The nanobody studied here covers a stretch of beta-strand surface on its target, a helix-turn-helix domain containing protein. This surface offers exposed backbone and hydrophobic side chains, with charged residues alongside. Structures and binding changes alike are computed rather than measured, the changes reflecting how a predictive model rates each variant's interface.

Target sequence: MKTQTSQNERILRHLRTAGSITWVEASDSYGVRSLTRRIRDLRDLGHQIIAETKAHKVTGQRYVRYHLVESPAQRAAA

Starting nanobody: QVQLQESGGGLVQPGGSLRLSCIASGRTDSISIIGWFRQVPGKERTFVSGIMLKNDSTYYVNSVKGRFTISRDRAKNTVYLQMNSLKPEDTAVYYCAAADSNLDLMYWGQGTQVTVSS

Predicted starting complex, target first:
């Protein structure tokens, strides 16, 4: 019954379906407030997640899009 | 400082094949993964395939599995994407990309257009 585990599962499901996620998408779709921590949790479980750092064209503010590169047939490492 | 140069894009009919090449040059000792992303106008770049340089483990997005094969030639510092059974939905600009040991995408090529004409 851990909220972090449920959020990790939602983020992973999104990554498997859509291929990538940003913090805005995670917040808007799942109410996740700390995507960076969720990504760290998923990486610790063995999921290969690549970070694409982008700069907003107008403001220069940096944001990150995370991409899942894990094979769909690959079992979670333990 | 790594430079990535793609080639091999073009126009093909559905069911056709293309082979993309990505030549990596510069200081490549910190690169952990080289792979391919693709982008349709107005959409974000999406992962297609990658190869881990440490052990040659390969990764694919579901929609290309069984049709695309990533490989590399260590002597030429070149990564290839063999694209078979091409479909109109594979039409995109394909980018070579490289991630460092922290899995941060650090380098991108300029892109090569692949068009699958229906």
């Amino acid at each position: 019954m851990k909220t972090q585990t449920s959020q990790n599962e939602r983020i992973l499901r999104h990554l498997r379906t859509a291929g990538s996620i940003t913090w805005v998408e995670a917040s808007d779709s799942y109410g996740v407030r700390s995507l960076t921590r969720r990504i760290r949790d998923l990486r610790d479980l063995g999921h290969q997640i690549i970070a694409e750092t982008k700069a907003h064209k107008v403001t220069g503010q940096r944001y990150v899009r995370y991409h899942l590169v894990e094979s769909p047939a690959q079992r979670a490492a333990a | 400082q790594v430079q990535l140069q793609e080639s091999g894009g073009g126009l093909v009919q559905p069911g056709g094949s293309l082979r993309l090449s990505c030549i990596a040059s510069g200081r490549t000792d910190s690169i952990s993964i080289i792979g391919w992303f693709r982008q349709v106008p107005g959409k974000e770049r999406t992962f297609v395939s990658g190869i881990m340089l440490k052990n040659d483990s390969t990764y694919y997005v579901n929609s290309v599995k069984g049709r695309f094969t990533i490989s590399r030639d260590r002597a030429k510092n070149t990564v290839y994407l063999q694209m078979n059974s091409l479909k109109p939905e594979d039409t995109a600009v394909y980018y070579c990309a490289a991630a460092d040991s922290n899995l941060d995408l650090m380098y991108w090529g300029q892109g090569t257009q692949v068009t699958v004409s229906s």

Numbering runs sequentially along each chain, without an antibody scheme. In the binder's CDR3 loop, L103 and L105 both form backbone hydrogen bonds with the backbone of target A51. L103 also rests on target I50, while L105 lies across I50, A51 and E52. In CDR2, Y59 covers target Q48, V69 and E70.

The binder's framework takes part too. F37, F47 and W108 sit against target H67, V69 and E52, respectively. Binder E44 forms salt bridges with target K54 and R65, and binder R45 forms one with target E52.

Each mutant is made from the baseline, the best design so far, which at first is the starting nanobody. All replacements are in the binder.

What does A99Y+L103Q do in CDR3? It is predicted to diminish binding, so the baseline stays. A99 only grazes target I50, while L103 rests against it. The mutant cannot be placed reliably on the target, leaving its contacts unknown. A bulky ring or a polar amide might disturb the fit around I50, but their effects cannot be separated.

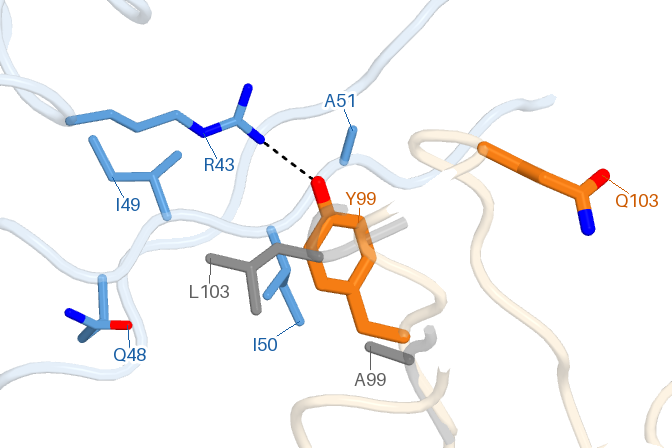
A99Y+L103Q is shown near target Q48, I50 and A51, with old side chains in gray, new ones in orange and target residues in blue. Throughout, dashed lines are the polar contacts of just the one model drawn; some don't hold up in repeat predictions, and the text doesn't count them.

How does I33N+L103I+L105V fare? This mutant is a poorer predicted binder and is set aside. All three original residues meet target I50, although I33, in CDR1, does so only lightly. No dependable arrangement emerges for the new complex. Making one neighbor of I50 polar while reshaping the other two may loosen the hydrophobic cover over it.

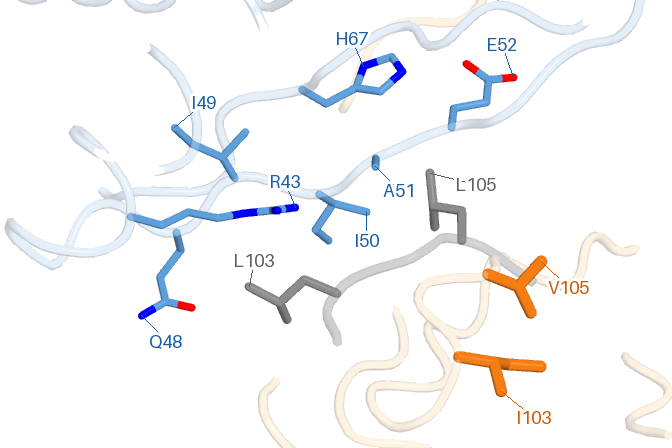
L103I+L105V is overlaid on the earlier design's pose, beside target I50, A51 and E52.

What comes of I33F+L105I? The pair is predicted to boost binding and becomes the baseline. Where I33 only brushes target I50, the larger F33 packs against it. I105 keeps the leucine's contacts with target I50, A51 and E52, including the backbone bond. Fuller burial of I50 by the aromatic ring is a plausible explanation, though neither replacement is tested alone.

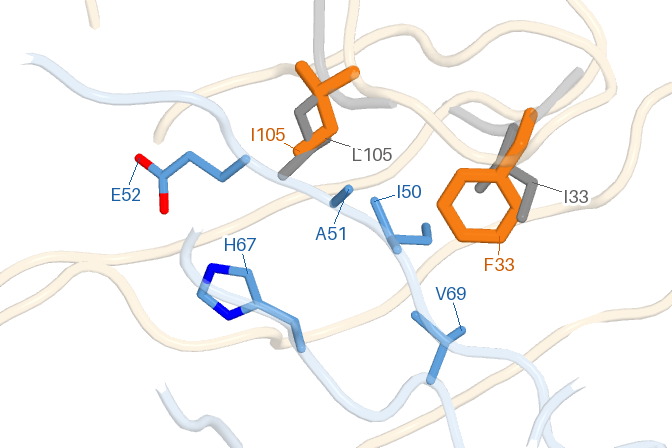
I33F+L105I appears with target I50, A51, E52 and V69.

What happens with T58F+L103V+D104Y+I105G? The mutant is predicted to bind far more weakly and is dropped. In the baseline, L103 lies along target Q48, I49 and I50, and I105 continues to E52. D104 skims target R43 and A51, and T58 in CDR2 has no lasting contact. The new binding geometry is uncertain, but valine shortens one packing side chain and glycine removes the other, which could unsettle CDR3.

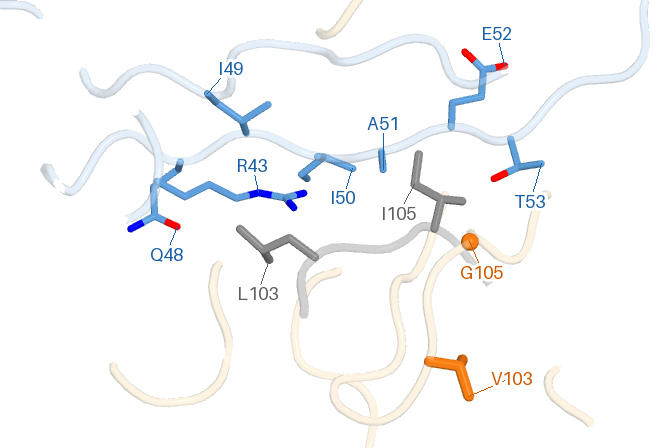
L103V+I105G is laid onto the earlier design's pose, along target Q48 through T53.

How does F33L+I105L compare? It makes a poorer predicted binder, so F33 and I105 remain. L33 still meets target I50, and L105 retains the packing on I50, A51 and E52 and the backbone bond. The contacts do not explain the loss, which may come from finer differences in side-chain shape.

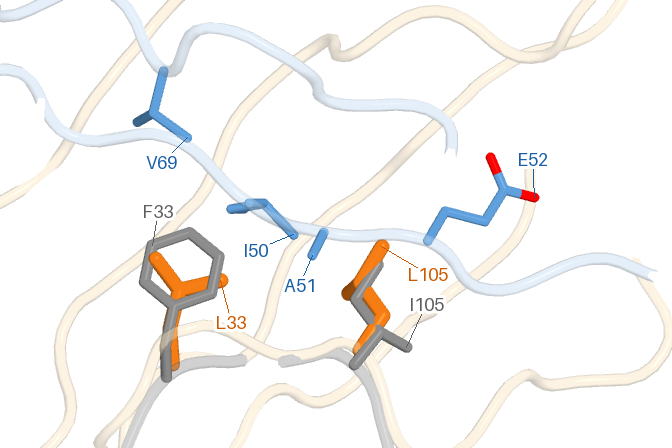
F33L+I105L is shown beside target I50, A51, E52 and V69.

What is the effect of F33I+I105W? Predicted binding diminishes sharply, and the baseline holds. Position 33 gives up the ring that lies on target I50, while position 105 takes on a much larger side chain right beside its backbone bond to target A51. The mutant has no trustworthy placement, so crowding by tryptophan is only an inference.

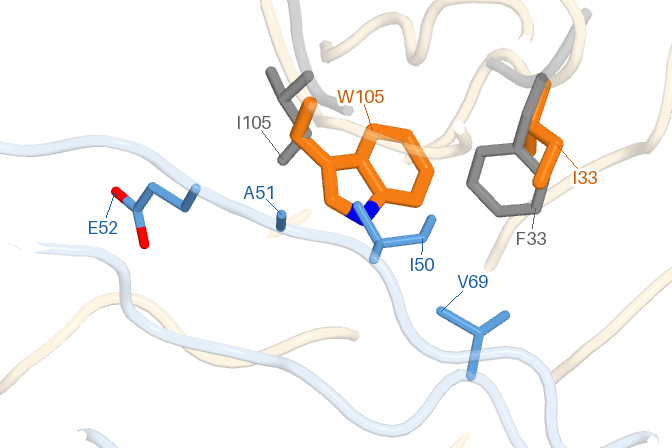
F33I+I105W is superimposed on the earlier design's pose, near target I50, A51 and E52.

Where does Y59N+I105V lead? Predicted binding is about the same, and the baseline is kept. Y59 contacts target Q48 and V69 in this baseline, whereas N59 contacts V69 and E70. V105 loses the isoleucine's packing but preserves the backbone bond to target A51. Unless the two effects offset each other, position 59 does not need a ring and position 105 can accept a smaller branched hydrophobe.

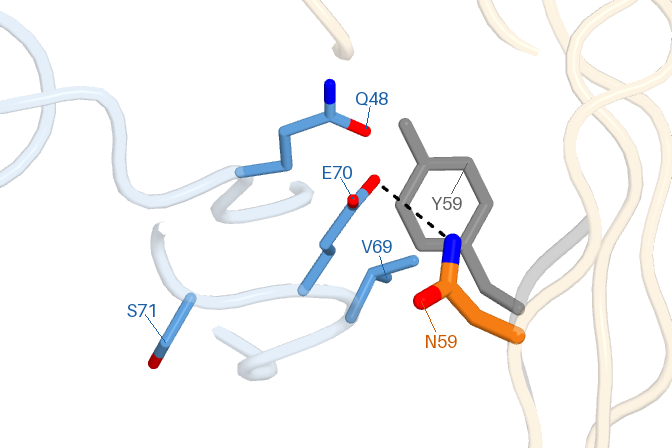
Y59N is drawn with target Q48, V69, E70 and S71.

What about Y59D+N102K+L103S+I105T? This is a far poorer predicted binder and goes no further. With no reliable model of the complex, chemistry offers only suggestions. Serine and threonine put small polar groups where hydrophobic ones cover target I50. Like charges may also meet, since position 59 lies near target E70 and N102 lightly touches target R43.

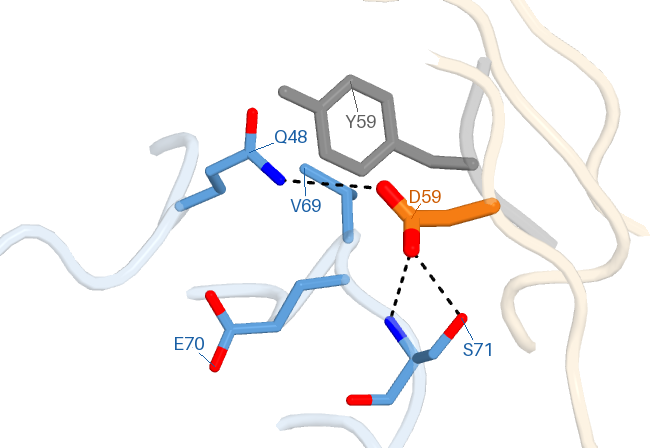
Y59D appears near target Q48, V69 and E70.

How does the design respond to F33I+T58S+L103P+I105R? It is predicted to bind much more weakly, leaving the baseline in place. F33, L103 and I105 all press on target I50, while T58 has no steady partner. The new contacts cannot be established. Proline lacks a backbone NH and may disrupt the pairing with target A51, and arginine brings a long, charged chain to a partly hydrophobic spot.

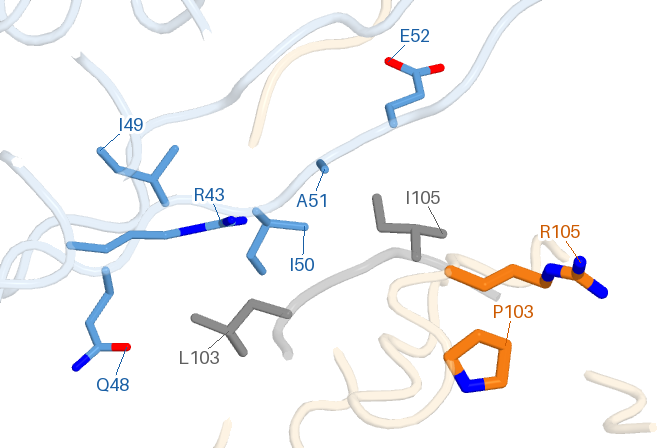
L103P+I105R is overlaid on the earlier design's pose, next to target Q48 through E52.

What follows from F33I+L103G? The pair is predicted to diminish binding and is not kept. I33 makes only glancing contact with target Q48 and I50. G103 still bonds to the backbone of target A51 but has no side chain to lay along Q48, I49 and I50. This suggests that cover over I50 matters in addition to backbone pairing, though glycine's flexibility could contribute.

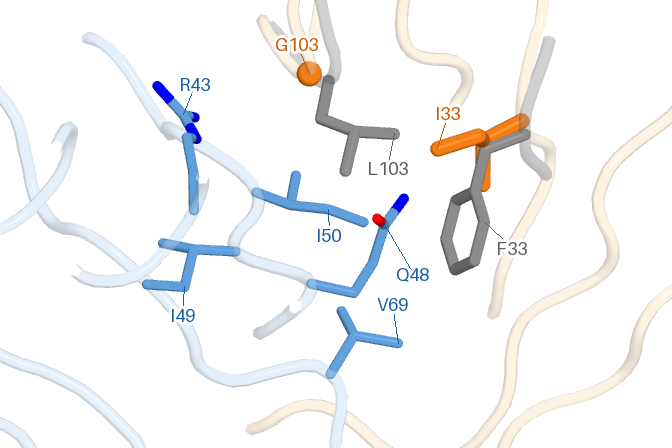
F33I+L103G is shown with target Q48, I49, I50 and V69.

How does Y59R+L103Y+I105Y turn out? The mutant is predicted to bind more weakly, and the baseline stands. R59 hydrogen-bonds to the backbone of target V69 and lies against V69 and E70. Y103 keeps the leucine's contacts and adds a backbone hydrogen bond to target R43. Binder D104 gains a salt bridge with R43, and binder M106 settles onto target I50 and A51. Y105, however, loses steady contact altogether, including its bond to A51. The added interactions apparently fail to make up for that anchor.

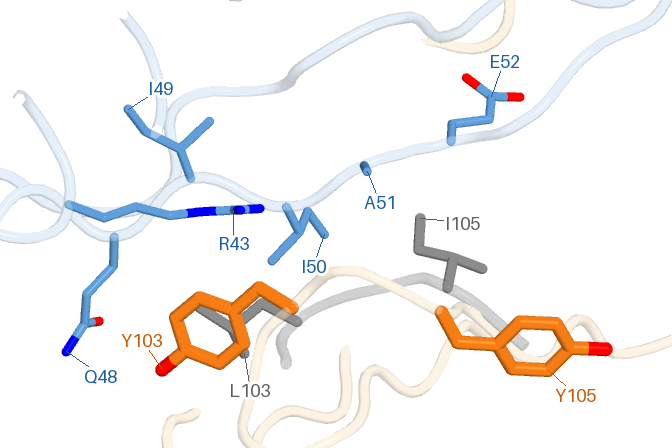
L103Y+I105Y is drawn beside target R43, I50, A51 and E52.

What does N102G+L103T+D104Y+I105T do? It gives a poorer predicted binder and is discarded. The nanobody shifts on the target, and positions 102, 103 and 105 no longer hold any stable contact. Y104 now rests on target A51 and pairs with the backbone of T53. Binder M106 meets target I50 and E52, and binder Y60 gains a backbone hydrogen bond to target S71. The salt bridge from binder R45 to target E52 is lost, showing how loop replacements can reach the framework's contacts.

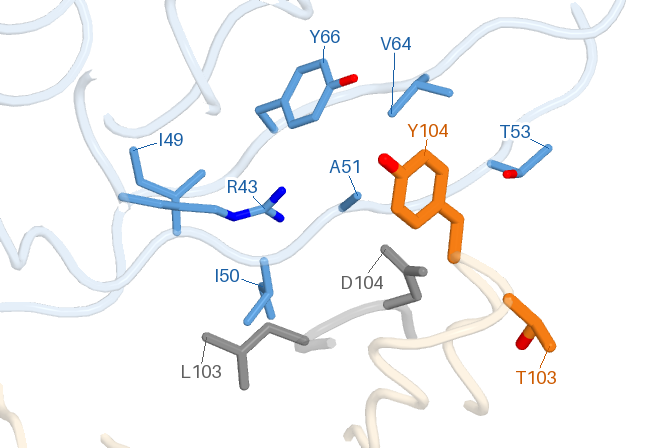
L103T+D104Y appears with target I50, A51 and T53.

What results from F33Y+T58S+Y59L+I105P? The set is predicted to diminish binding greatly, so the baseline is unchanged. It alters the ring on target I50, the side chain over Q48 and V69, and a backbone partner of A51, along with the uninvolved T58. The mutant's position on the target is unresolved. Proline at 105 is a reasonable suspect because it constrains the backbone and cannot donate a hydrogen bond, but it is not tested alone.

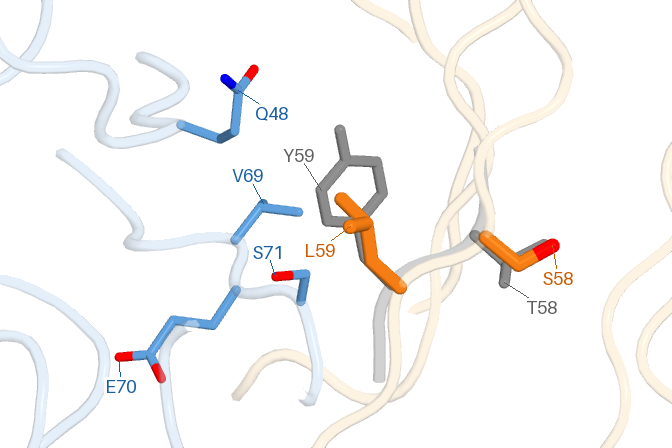
T58S+Y59L is shown near target Q48, V69 and E70.

How does I31T+S57A+L103N+D104N perform? Predicted binding is essentially unchanged, and the replacements are not carried forward. Positions 31 in CDR1 and 57 in CDR2 make no steady contact before or after, and position 104 remains marginal. N103 keeps the contact with target I50 and the backbone bond to A51, trading packing on Q48 and I49 for a hydrogen bond to Q48. A polar residue can evidently be accommodated at 103.

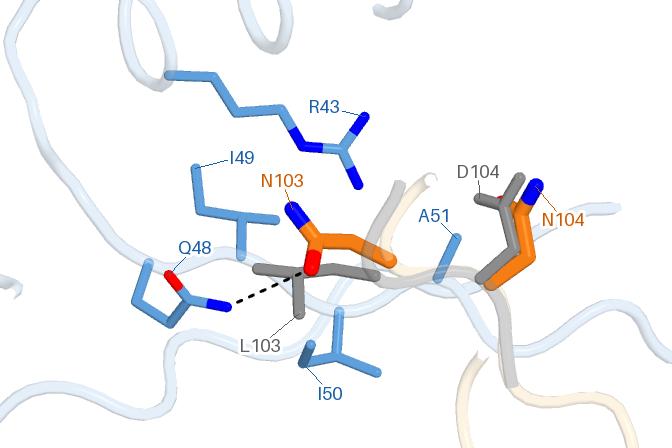
L103N+D104N is drawn with target R43, Q48, I50 and A51.

What changes with F33I+I105K? The nanobody is predicted to bind more weakly, so the baseline remains. I33 merely skims target Q48, I50 and V69. K105 loses the packing and the backbone bond, retaining just a faint touch on target A51. Binder L103 and D104 gain a backbone hydrogen bond and a salt bridge, respectively, with target R43, and binder M106 reaches I50. As in the Y105 mutant, these gains seem insufficient when position 105 lets go.

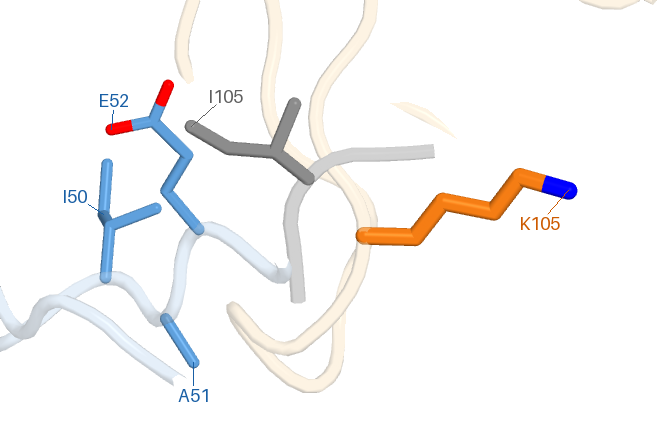
I105K appears beside target I50, A51 and E52.

How does T58F+Y59F+N102F+L103I fare? It is a much poorer predicted binder and is set aside. T58 and N102 have little or no target contact to begin with, while Y59 and L103 both pack against the target's strands. No clear binding arrangement emerges, so contacts cannot explain the result. Added rings, or branching close to the backbone at 103, might interfere with the fit.

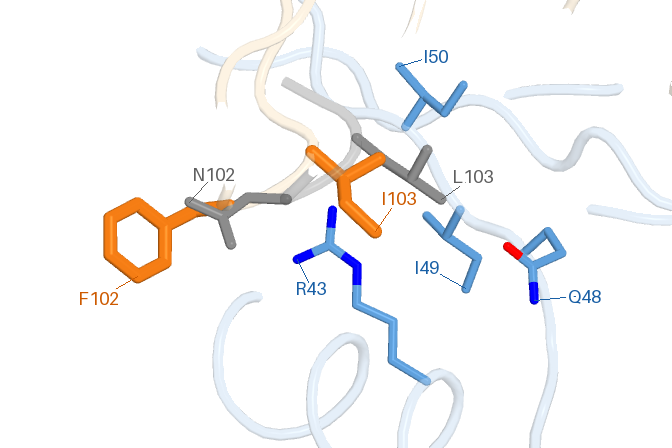
N102F+L103I is shown with target R43, Q48, I49 and I50.

What is the effect of S30G+M52R+L103D? This mutant is predicted to bind more tightly and becomes the baseline. In CDR2, M52 only brushes target Q48, whereas R52 hydrogen-bonds to it, a natural role for a long hydrogen-bond donor facing an amide. D103 gives up packing on target Q48 and I49 but keeps I50 and the backbone bond to A51. Position 30 in CDR1 has no steady contact either way. The new bond may account for the gain, though no mutant isolates it.

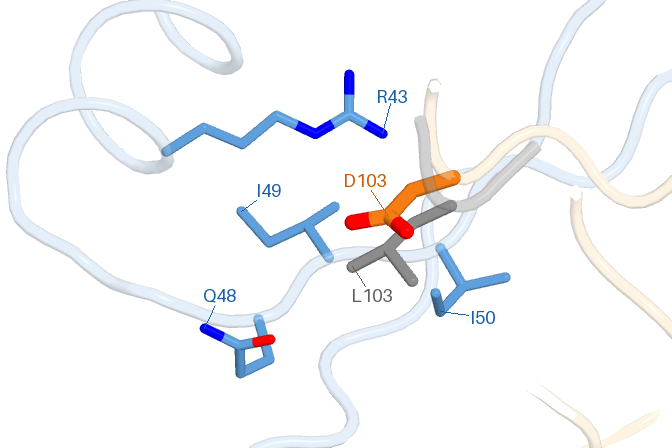
L103D is drawn near target R43, Q48, I49 and I50.

What happens with S32G+Y59I+D104T+M106Q? The result is a better predicted binder, and all four replacements enter the baseline. Y59, which by now touches target Q48, V69 and E70, gives way to an isoleucine touching only V69 and E70. T104 grazes target A51 as D104 does, and positions 32 and 106 have no lasting contact before or after. Binder F33 loses a contact with target V69. These contacts offer no clear reason for the improvement.

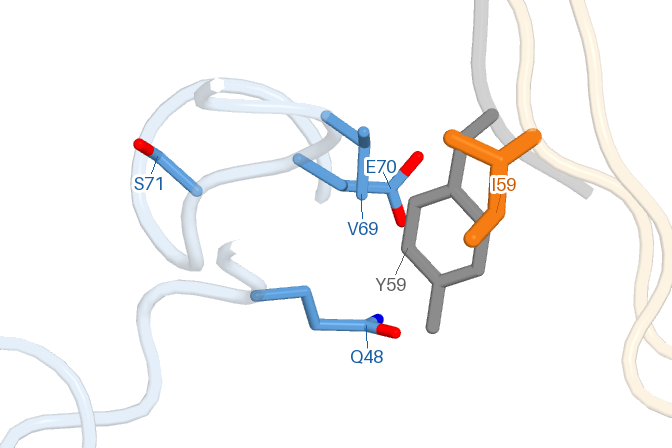
Y59I appears with target Q48, V69, E70 and S71.

What comes of F33M+I59G+D103I+T104W? It is predicted to diminish binding severely and is not adopted. The replacements change two side chains on target I50, remove the one on V69 and E70, and put a large ring at a position that only skims A51. The complex cannot be modelled with confidence, so lost packing and crowding in CDR3 both remain possibilities.

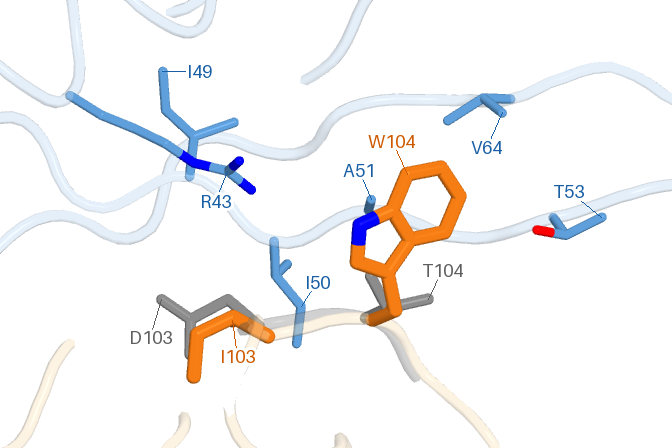
D103I+T104W is shown beside target I50, A51 and T53.

The best design overall carries S30G+S32G+I33F+M52R+Y59I+L103D+D104T+L105I+M106Q. It is a far better predicted binder than the starting nanobody, and its interface is modelled with confidence.

Final sequence: QVQLQESGGGLVQPGGSLRLSCIASGRTDGIGFIGWFRQVPGKERTFVSGIRLKNDSTIYVNSVKGRFTISRDRAKNTVYLQMNSLKPEDTAVYYCAAADSNDTIQYWGQGTQVTVSS

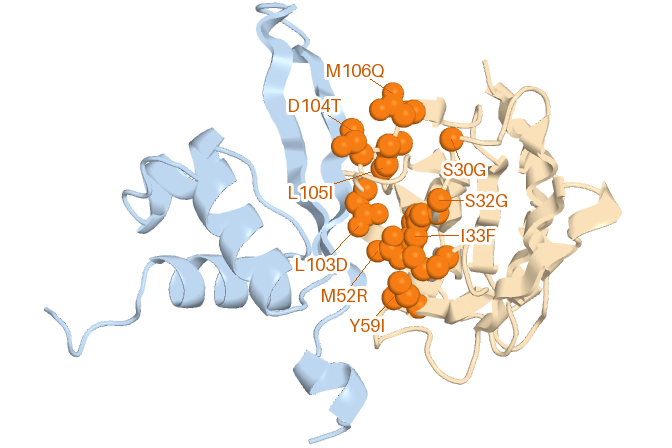
The whole final complex is shown with the target in pale blue, the binder in pale orange and side chains that differ from the start as orange spheres.

For this target, the predictions favor a binder whose positions 103 and 105 pair with the backbone of target A51 while side chains surround target I50. Phenylalanine at 33 together with isoleucine at 105 is the preferred combination, with valine at 105 tolerated in one setting. Position 103 can be leucine, asparagine or aspartate, which share a similar branched shape and all keep contact with I50.

Around this center, the favored design has arginine at binder position 52 bonding to target Q48, and isoleucine at 59 against target V69 and E70, where tyrosine and asparagine also fit. Its framework supplies aromatic F37, F47 and W108 against target H67, V69 and E52, acidic E44 opposite target K54 and R65, and basic R45 opposite target E52. These framework residues are never replaced, so their individual importance is untested.

The predictions disfavor mutants with large aromatic or positively charged residues at 105, those with glycine, proline or threonine at 103 or 105, and those with valine or isoleucine at 103, although each of these comes with other replacements. They also argue against gaining contacts at the edge of the site, such as with target R43, at the cost of the backbone pairing with A51 and the packing around I50.